Fitting a minibinder to a DUF1737 protein

How do you grip a surface that mixes oily side chains with groups that prefer water? This site on the DUF1737 domain-containing protein from Paenirhodobacter enshiensis offers aromatic rings, aliphatic side chains and sulfur alongside hydroxyls and charges. Covering nonpolar surface is generally favorable, but burying a polar group has a cost unless it finds a new partner.

The target sequence is: MKFYRLLTEDDTSAFCHKVSKALSAGWELHGSPAYAFDASKGVMRCAQAVVKDVPGTAYDPSVKLGDL

The starting design, a helical minibinder of 86 residues, is: SENEAILQLAKFLVGLMKAIIANYREINANPKLKKTYKENIKMFEEDLKEAKEDLKEMGADSEVGKEMEAAIKEMEALLKKMKAQS

Folding the sequences together gives this model.
Amino acid sequence: MKFYRLLTEDDTSAFCHKVSKALSAGWELHGSPAYAFDASKGVMRCAQAVVKDVPGTAYDPSVKLGDL
Amino acid sequence: SENEAILQLAKFLVGLMKAIIANYREINANPKLKKTYKENIKMFEEDLKEAKEDLKEMGADSEVGKEMEAAIKEMEALLKKMKAQS
């Protein structure tokens, strides 16, 4: 089945590391990154959607997407 | 493959730089946001510094490095415009 994650982080190097870790684990970019102001925190936030196709799996709501 | 992950990372970094540029172009084009320019310039300078570090890690002489250099030049030009208007 195809899995989806929206990776988000404050506009720091931590965001790029989070995306790099996902890419290294076989996730693929889906669309372009987003960059937007979070008024509740007073900081810029980044987002990147990623997808991963894991053949032979079925939907299981107990799965931790970070462990795929 | 490892090469595919590296190509995806390069695509991501260039895309992120473009999203950052689009944000600050919108801010620079809106006179109602002039009051926020000092803080926006500070945040944009931090993004520019990180983009330059990313270029160093990816390699400036690669094809991806050329796209990153083009984006960095664009960030520098926009930052200069914002500073001149602040």

All structures here, and all verdicts on binding, are computed rather than measured. The binder's first helix makes most of the initial contacts, running from target L23 and L29 to target Y35, with help from the second helix. Each mutant is built from and compared with the parent, meaning the best design so far.

What do F12Q and Y24R do together? Binder F12 sits among target F15, C16, V19, L29, P33 and Q48, while binder Y24 rests against target Y35 and hydrogen bonds to it. Predicted binding is weaker. The binder shifts, Q12 keeps only target V19 and L29, and R24 finds no lasting partner. Glutamine probably suits this mostly oily pocket poorly, though either mutation could be responsible.

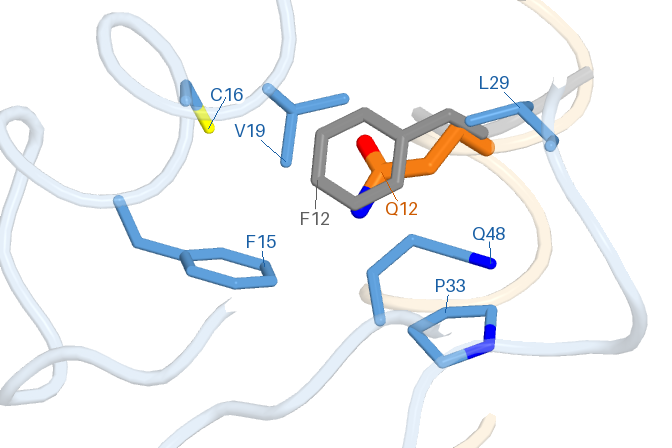
F12Q with target F15, C16, V19, L29, P33 and Q48, showing the old side chain in gray, the new one in orange and target residues in blue. Here and below, any dashes link polar atoms that lie close in one sampled model; the text counts only contacts that most of the models share.

How about L13M with Y24L? On the first helix, L13 grazes target C16, and Y24 has its hydrogen bond to target Y35. Predicted affinity falls. Neither new side chain stays in touch with the target. Leucine cannot replace tyrosine's hydroxyl, a plausible cost, but L13M may also contribute.

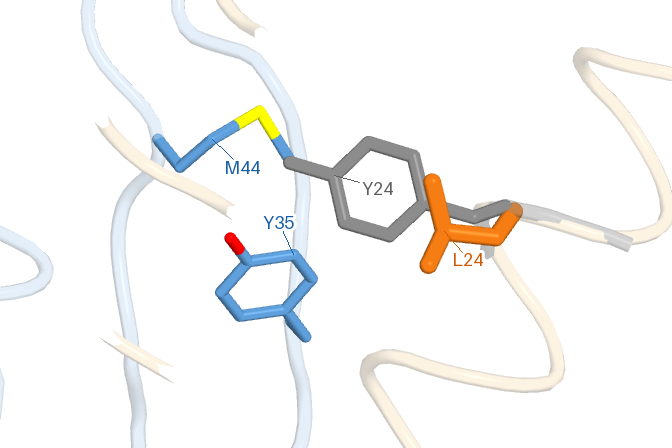
Y24L with target Y35 and M44.

What happens with I20M, N23G and E50R? Binder I20 and N23 lie against target Y35, and E50, on the second helix, meets target S13. Predicted affinity decreases sharply, and no reliable bound arrangement emerges. Glycine may loosen the first helix, but its effect cannot be separated from the others.

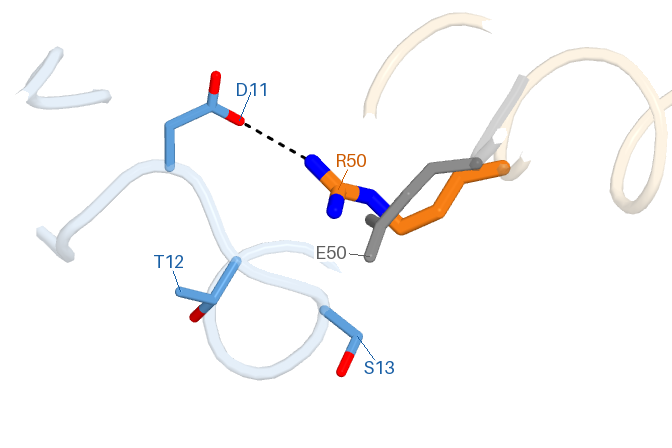
E50R with target D11, T12 and S13.

What does A19V do alone? This first-helix alanine only brushes target P33 and Y35. The mutation is predicted to strengthen binding, and the mutant becomes the parent. Valine settles against both rings, suggesting that its extra methyl groups fill a gap. Binder N23 also gains target M44, and binder E26 and L33 reach target F37. Binder Y24 loses its hold on target Y35, so that interaction appears dispensable here.

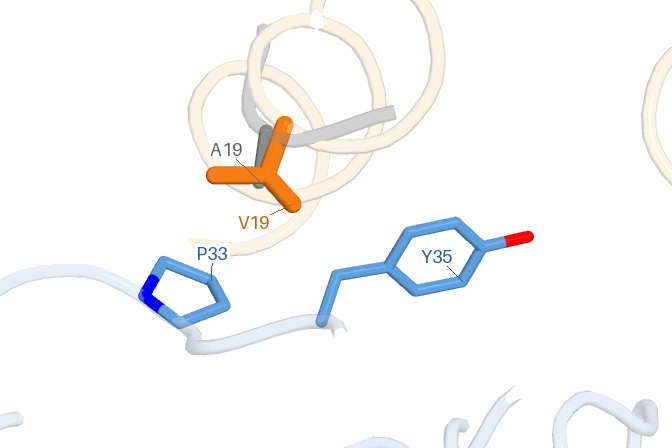
A19V with target P33 and Y35.

How does the new parent respond to I20L and K32L? Binder I20 leans on target Y35, while K32, on the second helix, skims target K41, G42 and V43. Predicted binding is much weaker. L20 still meets Y35, but L32 has no stable contact, and binder N23 and E26 lose target M44 and F37, respectively. Either mutation might disturb how this end of the binder sits.

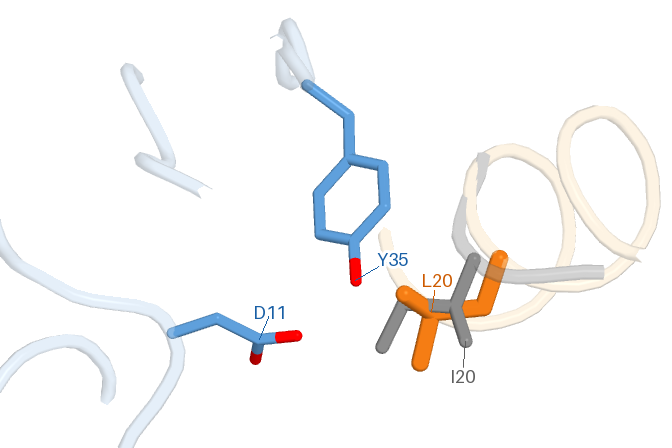
I20L with target D11 and Y35.

What if L16I is paired with L33Y? On the first helix, L16 lightly touches target F15, C16, P33 and C46; on the second, L33 nestles against target F37, V43 and M44. Predicted affinity falls steeply, and the binder cannot be placed with confidence. Tyrosine might be too bulky, or isoleucine's branching awkward, but there are no dependable contacts to tell us.

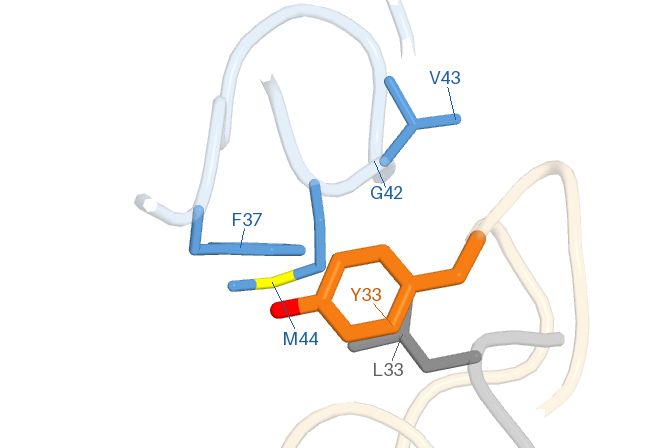
L33Y laid onto the parent's pose, with target F37, G42, V43 and M44.

Where do L9I and E26L lead? Toward opposite ends of the first helix, L9 contacts target L23 and E26 contacts target F37. Predicted affinity rises, and both mutations are carried forward. Each keeps its old partner, with I9 adding target S20 and L26 adding target M44. Leucine plausibly suits the oily F37 and M44 patch better than a charged glutamate, though the gain belongs to the pair.

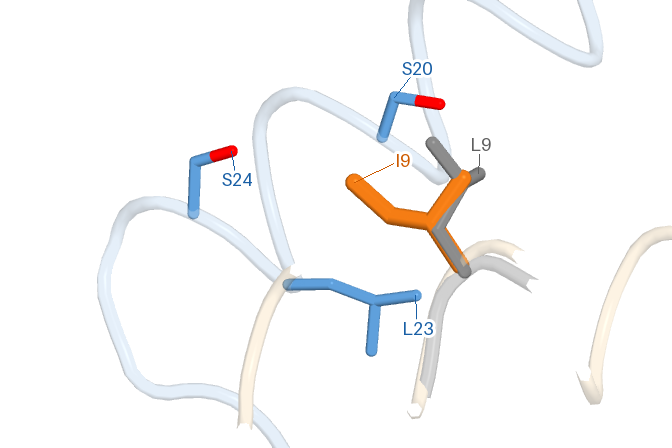
L9I with target S20, L23 and S24.

What comes of K11Y and I20V? Binder K11 just reaches target L29, and I20 sits on target Y35. Together they are predicted to weaken binding greatly. Y11 makes no consistent contact, while V20 stays on Y35. Elsewhere, binder Q8 loses its hydrogen bond to the backbone of target L29, and binder L26 leaves target F37, which suggests poorer seating at both ends of the helix.

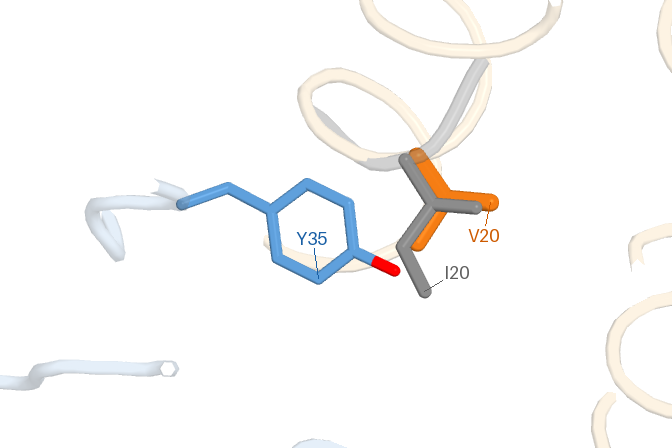
I20V with target Y35.

What about F12I by itself? The binder's phenylalanine occupies the pocket between target helix residues F15, C16 and V19 and target L29, P33 and Q48. Predicted binding is far weaker, with no trustworthy model of the complex. Isoleucine is hydrophobic too, so the pocket likely needs the ring's reach or flat shape.

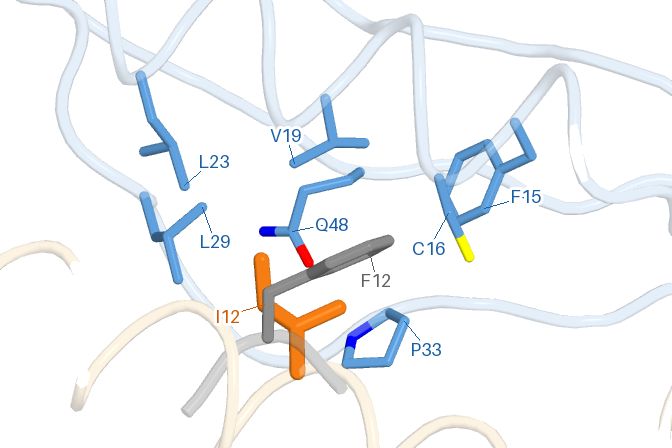
F12I with target F15, C16, V19, L23, L29, P33 and Q48.

And F12M with I27T? Binder F12 fills that same pocket, while I27, late in the first helix, grazes target Y35. Predicted affinity decreases. M12 keeps target C16, V19 and L29 but loses F15, P33 and Q48, and T27 meets target M44. Flexible methionine may be a partial stand-in for the ring, although I27T clouds the comparison.

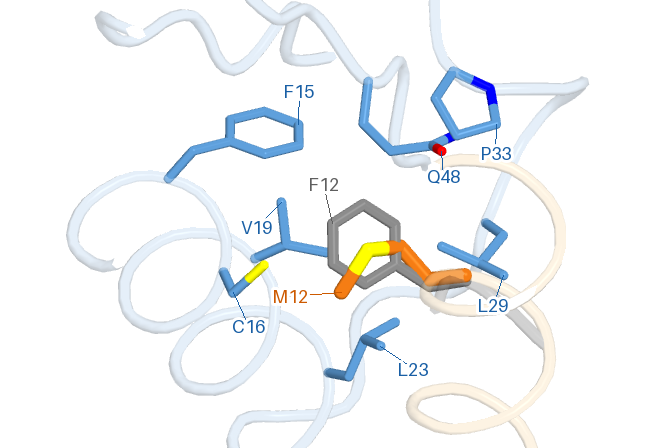
F12M with target F15, C16, V19, L23, L29, P33 and Q48.

How do K11Y, F12K and I20F fare? In the parent, K11 brushes target L29, F12 is in its pocket, and I20 touches target Y35. Predicted affinity falls a long way, and the binder's placement is uncertain. Burying a charged lysine among oily residues is probably costly, and the new rings may add to the trouble.

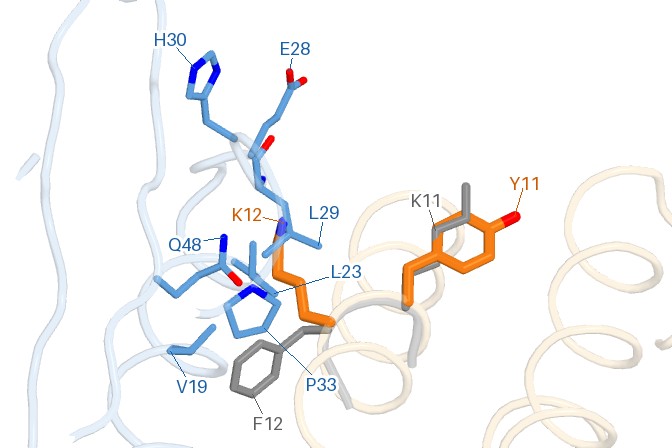
F12K and K11Y laid onto the parent's pose, with target V19, L23, E28, L29, H30, P33 and Q48.

What follows from F12V, N23I and N30F? Besides the pocket ring, these replace binder N23, which touches target Y35 and M44, and binder loop residue N30, which skims target F37. Predicted binding is much weaker, and no convincing complex is found. Valine is likely too short for the pocket, though this mutant does not isolate it.

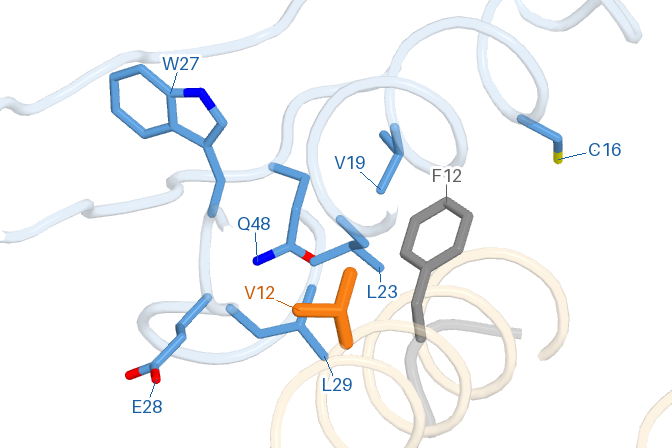
F12V laid onto the parent's pose, with target C16, V19, L23, W27, E28, L29 and Q48.

What is the effect of E4R and I9F? Early in the first helix, E4 has no regular target partner, and I9 rests on target S20 and L23. Predicted affinity increases, making this mutant the parent. F9 retains both partners and adds target C16, while R4 stays out of contact. The ring's broader surface is an appealing explanation, but the charge reversal could matter too.

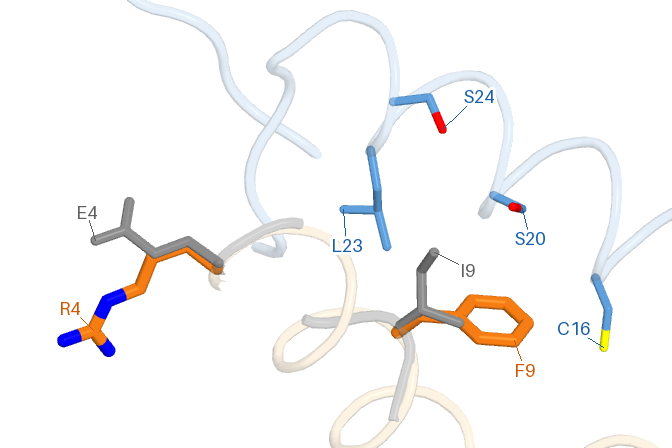
I9F and E4R with target C16, S20, L23 and S24.

How do L26E, L33N and T36I play out? Binder L26 and L33 cover target F37 and M44, L33 also touches target V43, and T36, on the second helix, meets target D11. The combination is predicted to weaken binding substantially. E26 and I36 keep the old partners. N33 hydrogen bonds to the backbone of target G42 and retains M44, but gives up F37 and V43. Polar side chains probably make a poor cover for this patch, even with a new hydrogen bond.

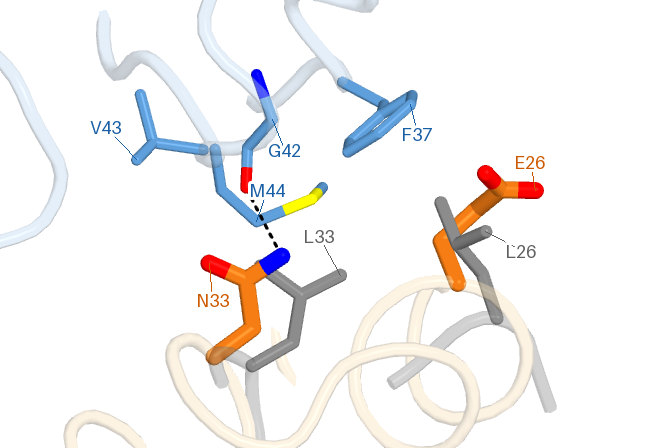
L33N and L26E with target F37, G42, V43 and M44.

What about K32S with T36N? Binder K32 lies at the fringe of target K41, G42 and V43, and T36 sits against target D11. Predicted binding is essentially unchanged, so the parent stays. S32 only grazes G42, while N36 hydrogen bonds to both the backbone and side chain of D11. Those bonds may simply replace ones made with water.

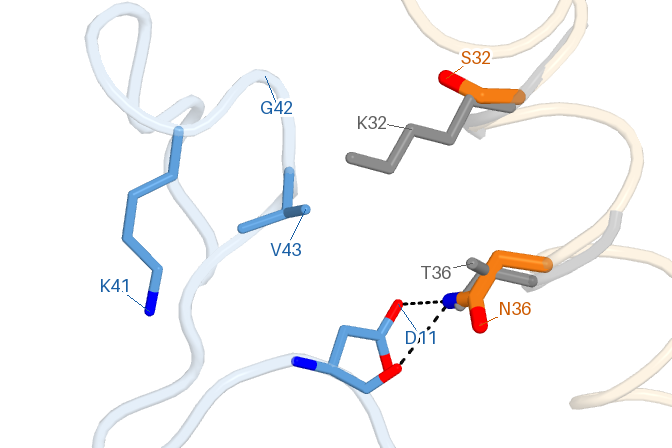
T36N and K32S with target D11, K41, G42 and V43.

What do L16Y, K81E and Q85L bring? Binder L16 makes glancing contact with target F15, C16, P33 and C46, while K81 and Q85, on the third helix, have no persistent target contact. Predicted binding is stronger, and all three are kept. Y16 presses against target F15, C16, Y35 and C46 and hydrogen bonds to target D11, while E81 and L85 remain off the interface. Tyrosine is the likeliest contributor, since its ring can cover nonpolar surface while its hydroxyl meets the acid, but it is not tested alone.

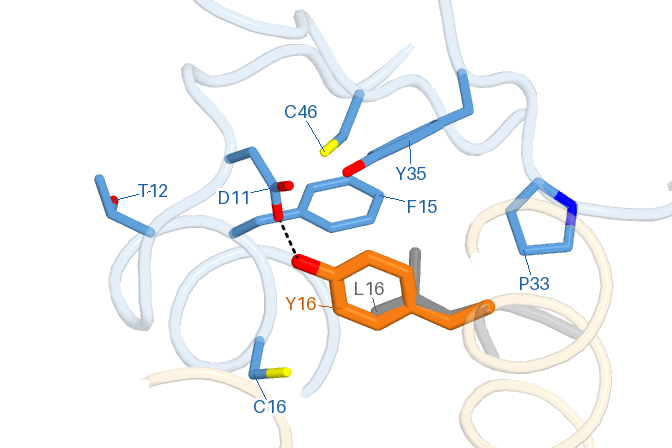
L16Y with target D11, T12, F15, C16, P33, Y35 and C46.

That mutant is the best overall, with a confidently modelled interface and far stronger predicted binding than the start. It carries E4R, L9F (by way of isoleucine), L16Y, A19V, E26L, K81E and Q85L.

Its sequence is: SENRAILQFAKFLVGYMKVIIANYRLINANPKLKKTYKENIKMFEEDLKEAKEDLKEMGADSEVGKEMEAAIKEMEALLKEMKALS

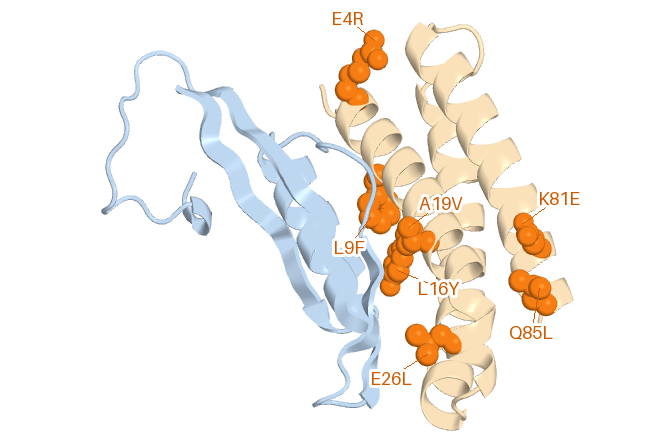
The final complex, with the target in pale blue, the binder in pale orange and side chains that differ from the start as orange spheres.

For this target, the predictions favor a helix with a long, closely fitted nonpolar face. Binder F12 fills the main pocket, flanked by F9 over target C16, S20 and L23 and by Y16 reaching to target D11. Branched V19 and I20 sit with N23 against target Y35, and leucines at binder positions 26 and 33 cover target F37 and M44. Hydrogen bonds from binder Q8 to the backbone of target L29, and from binder Y16 and N40 to target D11, complete the fit.

The predictions argue against smaller or polar replacements for binder F12, and against polar side chains at positions 26 and 33. They also favor keeping I20, N23 and Y24, though these change only alongside other mutations. Neither added greasiness nor an extra hydrogen bond guarantees higher predicted affinity, so choose each side chain for the shape and chemistry of the patch it faces.